Reshaping a nanobody interface against an XisI-like protein

The starting design is a 123-residue nanobody that sits across a helix, a strand and adjoining loops of an XisI protein-like protein from Oscillatoriaceae. All structures and binding changes described here come from computer prediction, not from measurement.

Target sequence: MDKLERYRQCICKFLAEQSVGENNEPDMECQLIFDGEHVRVASPLENHYQLLDIGWQGLKRVYNCFIHLDIKDNKIWIQRNLTEVNIAQELVNRGIPPEDIVLGLHPPYKRPYTGYGVPSATVLSHSSQRSV

Starting nanobody: QVQLVESGGGLVQAGGSLRLSCAASESISSFFPMGWFRQAPGPEREFVATILINIDFTYYRNSVKGRFTISRDNAKNTVYLQMNNMKPEDTAVYYCAAGGLSGFTKESGYTYWGQGTQVTVSS

The two are predicted to dock like this:
């Protein structure tokens, strides 16, 4: 199994674990969404993964992507995390090298100082370029 | 059309064991979740166990953790539910389900369903 397929499986397993919490709200569900079919395993080219809360809290409509991870430039990008889970550390604990994790939540100029990875060919001046 | 066929149901004494099988008409590696639900007299099927085929992730209803084990055999296109230390409250029609990712502990998260197999636990 190649590196990126291992990363995709790690991401799917992590997100599945986050989706099955003890939430008993009757009109709420948690959905795992990625570039794939509802009835099939994601293809080797799946690069975008989201975990969403969808439903109703009383009269309030809830539609909220609370985790978004991408595979981009052969690395895992943490694009959104509205939870108290330290996702970067969880991925490291699951065998992902820190240099292969990019904190997409941070502005590009901060990333070299986080102890995690940066995009390929990143220099500080790259903060003015649109890589995503 | 995907078809799921359950087998292995029957009568068992309390404390006993039973293994259910669910044979799929297609390769089970084509599905994200496959799982088991059960229905006692009442309006809703309740979640029992699920397996996410490709990532070796399993999840169980709390009342069956430690007693039931879901597993797969890709060569036979089959998912199993091993039920140990069975209790009278496990009496139900058991249904196999496959497909979907929308809340894989919920009935609505599954696209394909078997016809069900009766499991009866006598005290």
């Amino acid at each position: 199994m190649d590196k990126l397929e291992r990363y995709r499986q790690c991401i799917c397993k992590f997100l599945a674990e986050q989706s099955v919490g003890e939430n008993n709200e009757p009109d709420m569900e948690c959905q795992l969404i990625f570039d794939g079919e509802h009835v099939r395993v994601a293809s080797p080219l799946e690069n975008h993964y989201q975990l969403l809360d969808i439903g109703w809290q009383g009269l309030k409509r809830v539609y909220n992507c609370f985790i978004h991870l991408d595979i981009k430039d052969n690395k895992i990008w943490i694009q959104r995390n509205l939870t108290e889970v330290n996702i970067a550390q969880e991925l490291v604990n699951r065998g992902i090298p820190p240099e292969d994790i990019v904190l997409g939540l941070h502005p590009p100029y901060k990333r070299p100082y986080t102890g995690y990875g940066v995009p390929s060919a990143t220099v500080l001046s790259h903060s003015s370029q649109r890589s995503v | 059309q995907v078809q799921l066929v359950e087998s292995g149901g029957g009568l068992v004494q309390a404390g006993g064991s039973l293994r259910l099988s669910c044979a799929a008409s297609e390769s089970i590696s084509s599905f994200f979740p496959m799982g088991w639900f059960r229905q006692a007299p009442g309006p809703e099927r309740e979640f029992v166990a699920t397996i996410l085929i490709n990532i070796d992730f399993t999840y169980y209803r709390n009342s069956v953790k430690g007693r039931f084990t879901i597993s797969r055999d890709n060569a036979k296109n089959t998912v199993y539910l091993q039920m140990n230390n069975m209790k009278p409250e496990d009496t139900a029609v058991y249904y196999c389900a496959a497909g979907g990712l929308s809340g894989f502990t919920k009935e609505s998260g599954y696209t394909y369903w078997g016809q069900g197999t009766q499991v009866t636990v006598s005290s």

Numbering is sequential along each chain, with no antibody scheme. CDR2 lies along the helix, its Ile55, Phe57 and Tyr59 covering the target from Gln9 to Val20. In CDR3, Phe104 rests on target Ala16 and Val20, while Thr111 and Tyr112 lean on target Val39. Binder Leu101 and CDR1's Phe32 both meet target Phe34. Each new design is made from the best so far, called the parent.

The first design changes leucine 101 to phenylalanine and serine 102 to aspartate. The leucine lies against target Phe34, and the serine hydrogen-bonds to target Gln31. Predicted binding is greatly reduced. No reliable pose emerges, so the effects of extra bulk and negative charge cannot be separated.

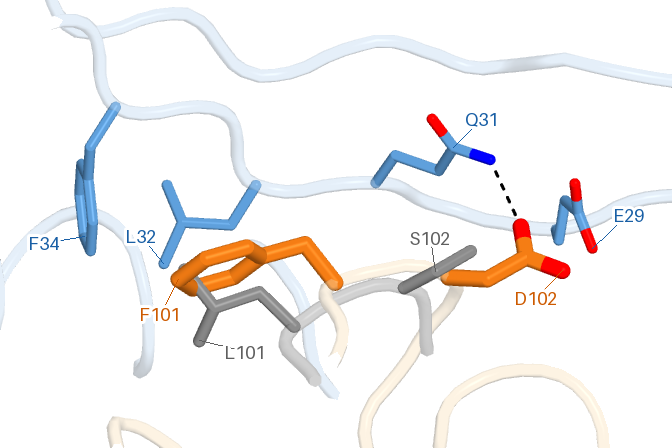
Leucine 101 to phenylalanine and serine 102 to aspartate, with old side chains gray, new ones orange, and target Glu29, Gln31, Leu32 and Phe34 blue. Dashes in these pictures mark polar contacts in a single prediction; some don't hold up in repeat predictions, and the text doesn't count them.

Next come glycine 100 to arginine, glycine 103 to isoleucine and phenylalanine 104 to leucine. Gly100 shares a backbone hydrogen bond with target His38, Gly103 grazes target Cys30, and Phe104 covers target Ala16 and Val20. Predicted binding is improved, and this becomes the parent. The pose shifts: Ile103 lies on target Glu29 and Gln31, Leu104 keeps the phenylalanine's patch, and Arg100 only brushes His38. Binder Ser102 now pairs its backbone with that of target Leu32, and binder Asp56 hydrogen-bonds to target Lys13. A closer fit along the strand plausibly helps, though no single replacement can be credited.

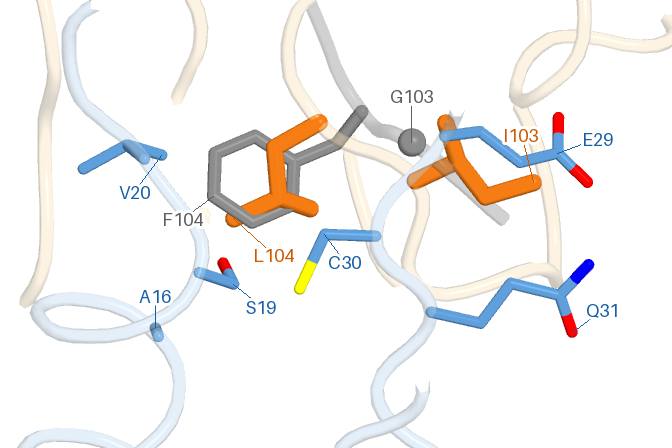
Phenylalanine 104 to leucine and glycine 103 to isoleucine, beside target Ala16, Val20, Glu29 and Gln31.

The third design takes phenylalanine 32 to histidine and lysine 106 to isoleucine. In the parent, the ring contacts target Leu32 and Phe34, and the lysine hydrogen-bonds to the backbone of target Glu25 and Met28. The pair leaves predicted binding sharply reduced. There is no dependable pose to inspect, but a more polar ring and the loss of the lysine's amine could both contribute.

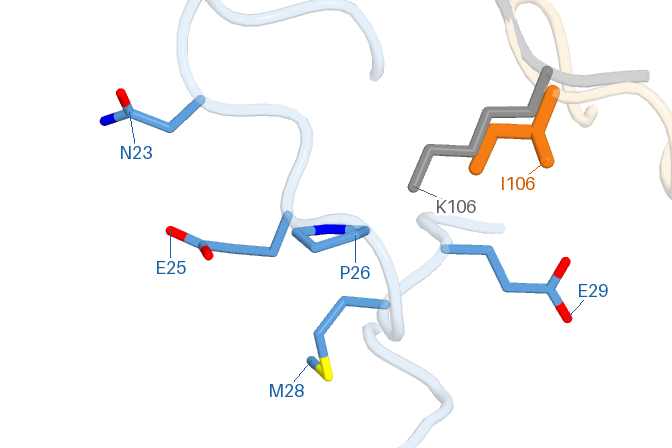
Lysine 106 to isoleucine, near target Glu25, Pro26 and Met28.

Another design combines arginine 100 to leucine with lysine 106 to tyrosine, exchanging the residue that brushes target His38 and the one bonded to target Glu25 and Met28. Predicted binding is reduced. Leu100 finds no lasting partner. Tyr106 keeps the Met28 bond and rests against target Met28 and Glu29, but misses Glu25. A lysine amine can serve several carbonyls at once, which may suit this site better than either tyrosine or isoleucine.

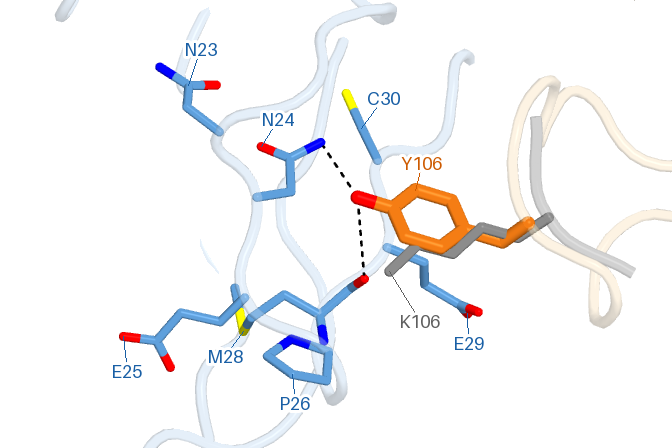
Lysine 106 to tyrosine, with target Glu25, Met28 and Glu29.

Phenylalanine 31 to arginine and glutamate 107 to valine alter two residues that have no consistent contact with the target. Here predicted binding is improved, and both replacements are carried forward. Arg31 forms salt bridges with target Glu5 and Glu46 and lies against target Cys12 and Phe34, while Val107 stays unengaged. Binder Leu101 settles onto target Cys12, Leu32 and Phe34 as binder Phe32 leaves Phe34. Arginine's match to the two acids is the likeliest explanation, although it is not tested alone.

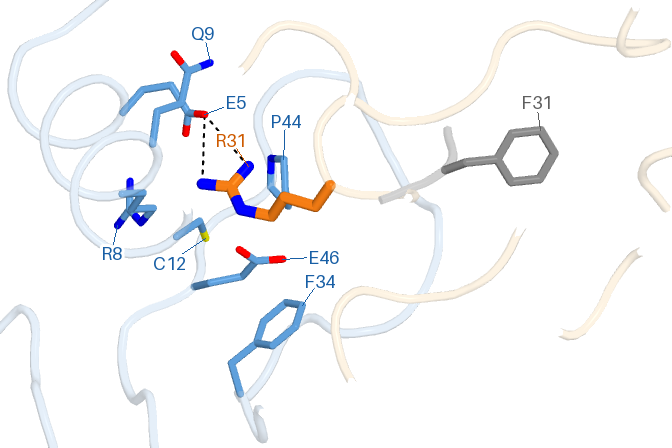
Phenylalanine 31 to arginine among target Glu5, Cys12, Phe34 and Glu46, with the old binder laid onto the new pose.

From this parent come phenylalanine 32 to tryptophan and phenylalanine 57 to arginine. Phe32 now just grazes target Val39, whereas Phe57 spreads over target Ala16, Glu17 and Val20. Predicted binding is strongly reduced, and the nanobody cannot be placed with confidence. Arginine may be a poor cover for that largely nonpolar patch, or tryptophan may be too large.

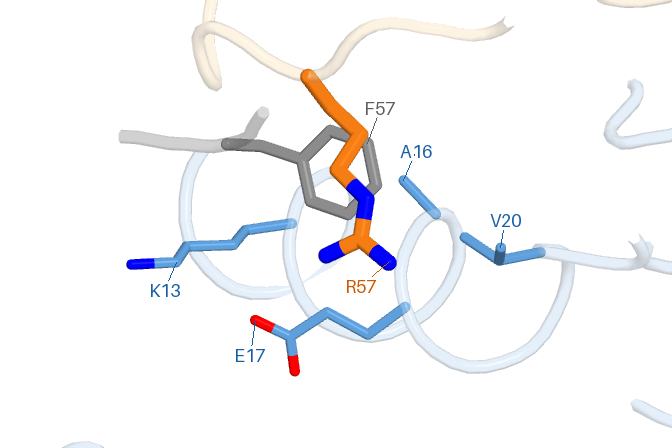
Phenylalanine 57 to arginine, facing target Lys13, Ala16, Glu17 and Val20.

The seventh design changes aspartate 56 to valine and leucine 104 to phenylalanine. The aspartate holds target Lys13 by a salt bridge and a backbone hydrogen bond, and the leucine sits on target Ala16 and Val20. The result is greatly reduced predicted binding, without a reliable pose. Since the starting design accommodates Phe104, the lost charge pair is a reasonable suspect, but the ring may no longer fit the shifted interface.

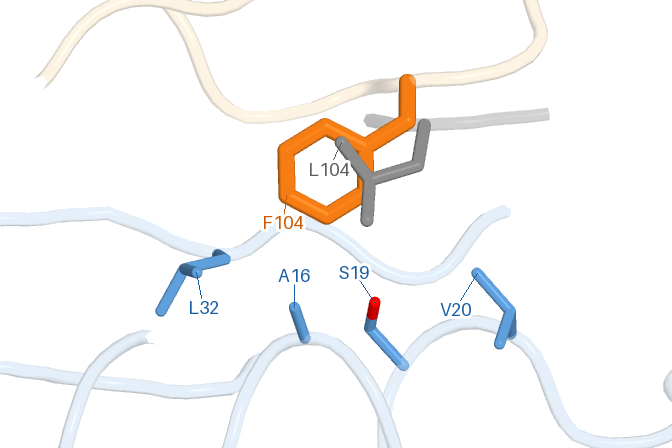
Leucine 104 to phenylalanine, beside target Ala16, Ser19, Val20 and Leu32.

Tyrosine 59 to phenylalanine is then paired with serine 102 to arginine. The tyrosine touches target Val20 and hydrogen-bonds to its backbone, while the serine's backbone pairs with target Leu32. Predicted binding is reduced. Phe59 keeps the packing but loses the bond, and Arg102 retains the backbone pairing and adds a salt bridge to target Glu37. However, the bridges from binder Arg31 to target Glu5 and from binder Asp56 to target Lys13 disappear, perhaps outweighing the gain.

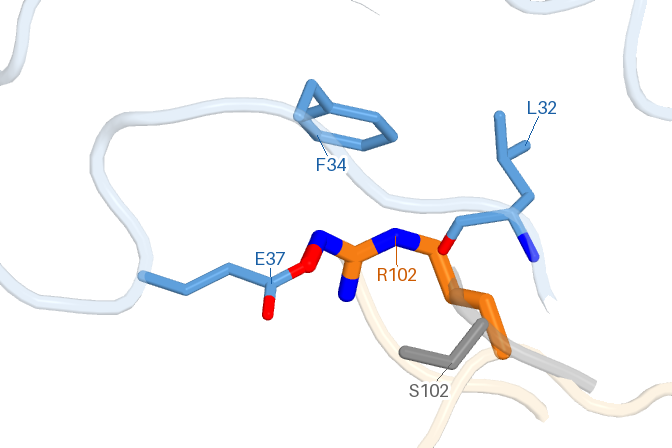
Serine 102 to arginine, with target Leu32, Phe34 and Glu37.

The following design takes serine 30 to tyrosine and serine 102 to glycine. Ser30 has no regular partner, and Ser102 makes the backbone bond to target Leu32. With these replacements predicted binding is improved, giving a new parent. Tyr30 hydrogen-bonds to target Glu5 and lies on target Gln9 and Cys12, and Gly102 preserves the backbone bond without a side chain. Binder Glu26 gains a salt bridge to target Arg40, and binder Arg100 bonds to the backbone of target Phe34. Wider coverage of the helix probably helps, and glycine may let CDR3 settle.

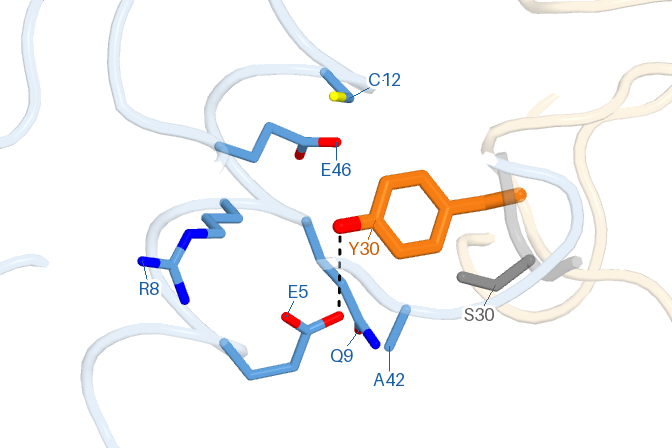
Serine 30 to tyrosine, against target Glu5, Gln9 and Cys12.

Next are leucine 104 to glutamate, at the contact with target Ala16 and Val20, and serine 108 to aspartate, at a glancing contact with target Glu29. Predicted binding is severely reduced, and no trustworthy pose is found. A carboxylate on a nonpolar patch and another beside an acid could each be costly.

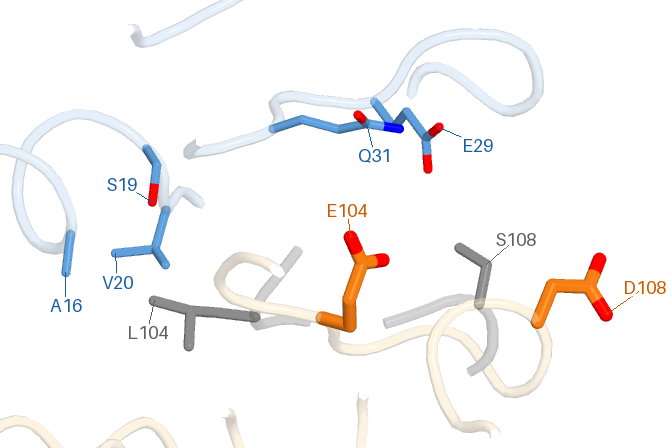
Leucine 104 to glutamate and serine 108 to aspartate, near target Ala16, Val20 and Glu29.

In CDR1, serine 29 to tyrosine accompanies phenylalanine 32 to glutamine. The serine skims target Val39, Arg40 and Val41, and the phenylalanine skims Val39. This design has greatly reduced predicted binding. Neither new residue engages the target, the pose moves, and binder Glu26 and Tyr30 lose their bonds to target Arg40 and Glu5. The old residues may matter mainly for the loop's shape.

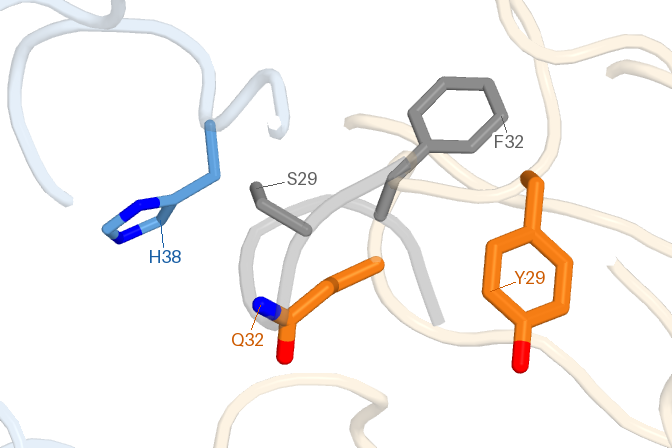
Serine 29 to tyrosine and phenylalanine 32 to glutamine near target His38, with the old binder laid onto the new pose.

The twelfth design changes arginine 31 to methionine, phenylalanine 57 to lysine and leucine 104 to threonine. The arginine bridges target Glu5 and Glu46, and the other two share target Ala16 and Val20. Predicted binding is sharply reduced, with no convincing pose. Removing the arginine's charge while making the hydrophobic cover more polar probably disturbs two regions at once.

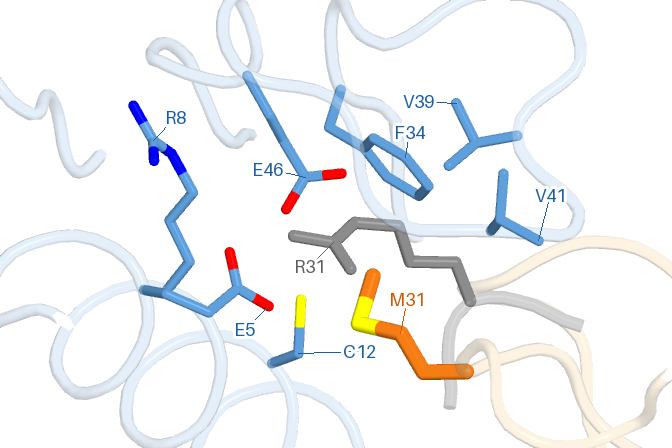
Arginine 31 to methionine among target Glu5, Phe34 and Glu46, with the variant laid onto the parent's pose.

Serine 29 to tryptophan and arginine 31 to lysine revisit the light contact around target Arg40 and the bridges to target Glu5 and Glu46. Together they leave predicted binding much reduced. Trp29 makes no stable contact, Lys31 bridges only Glu46, and binder Glu26 and Tyr30 again lose their bonds. Lysine may lack the span of arginine's guanidinium, though similar losses with Tyr29 also implicate bulk at position 29.

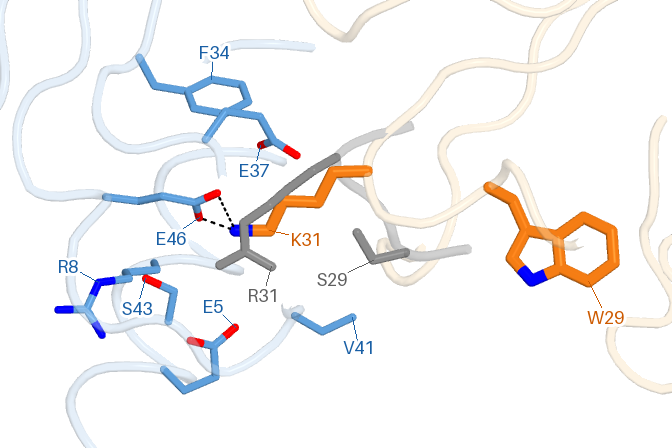
Arginine 31 to lysine and serine 29 to tryptophan, with target Glu5, Phe34, Val41 and Glu46.

Another design combines isoleucine 28 to tyrosine, serine 29 to alanine and tyrosine 112 to valine. The first two lightly touch the target loop around Arg40, and Tyr112 by now has no consistent contact. Predicted binding is reduced. None of the new side chains holds the target, and binder Tyr30 loses its packing against target Gln9 and Cys12. The effect looks indirect, and the contacts do not reveal which replacement causes it.

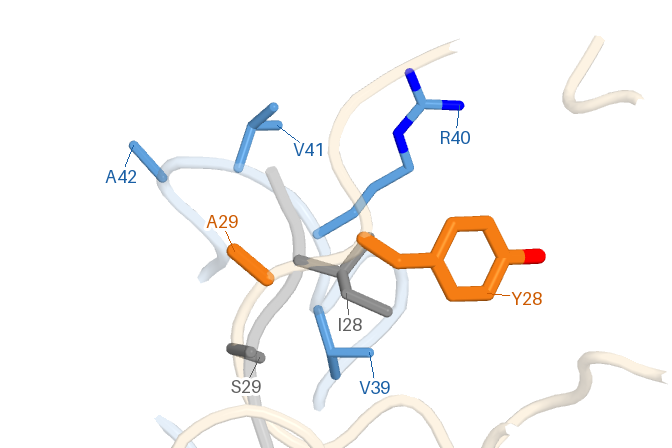
Serine 29 to alanine and isoleucine 28 to tyrosine, beside target Val39, Arg40, Val41 and Ala42.

Tyrosine 30 to isoleucine comes with isoleucine 55 to threonine. The tyrosine engages target Glu5, Gln9 and Cys12, and Ile55 rests on target Gln9 and Lys13. Predicted binding is greatly reduced. Ile30 scarcely reaches Glu5, Thr55 has no firm contact, and the bridge from binder Glu26 to target Arg40 is lost. The smaller side chains seem to leave this stretch of helix uncovered.

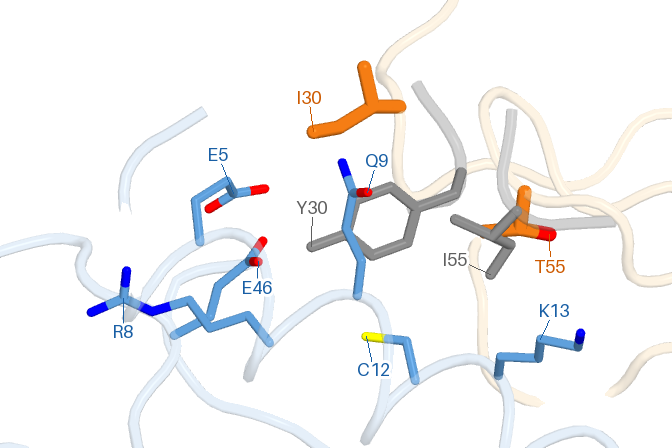
Tyrosine 30 to isoleucine and isoleucine 55 to threonine, along target Glu5, Gln9, Cys12 and Lys13.

The best design overall is the ninth, which differs from the start by Tyr30, Arg31, Arg100, Gly102, Ile103, Leu104 and Val107. Its predicted binding is greatly improved over the starting design, and its interface is modelled with confidence.

Final nanobody: QVQLVESGGGLVQAGGSLRLSCAASESISYRFPMGWFRQAPGPEREFVATILINIDFTYYRNSVKGRFTISRDNAKNTVYLQMNNMKPEDTAVYYCAAGRLGILTKVSGYTYWGQGTQVTVSS

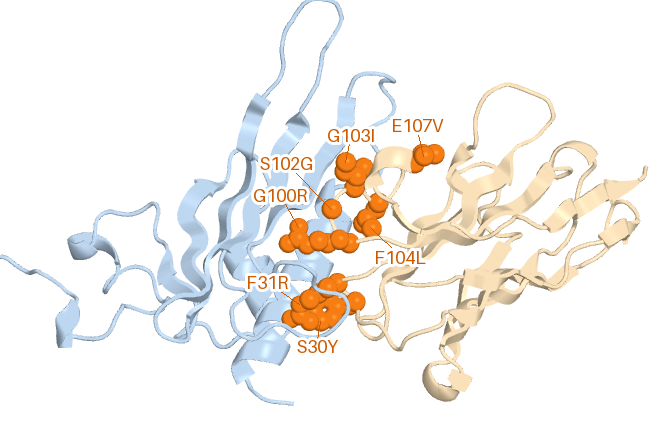
The final complex, with the target pale blue, the binder pale orange, and side chains that differ from the start as orange spheres.

For this target, the predictions favor a nonpolar core edged with matched charges. Binder Phe57, Tyr59 and Leu104 cover the patch around target Ala16 and Val20, binder Leu101 meets target Cys12, Leu32 and Phe34, and binder Tyr30 and Ile55 supply bulk along the helix. Around them, binder Arg31 spans target Glu5 and Glu46, and acids at binder positions 26 and 56 answer target Arg40 and Lys13. Along the strand and its neighboring loops, the favored binder has glycine at 102 for backbone pairing, isoleucine at 103 for packing, and long hydrogen-bond donors at 100 and 106.

The predictions disfavor charges facing the nonpolar patch, large aromatics at binder position 29, and trading established salt bridges for a new one. They also argue for keeping binder Phe32, however slight its contact, since every design that replaces it fares much worse. Because the replacements always come in groups, these preferences for individual positions remain inferences.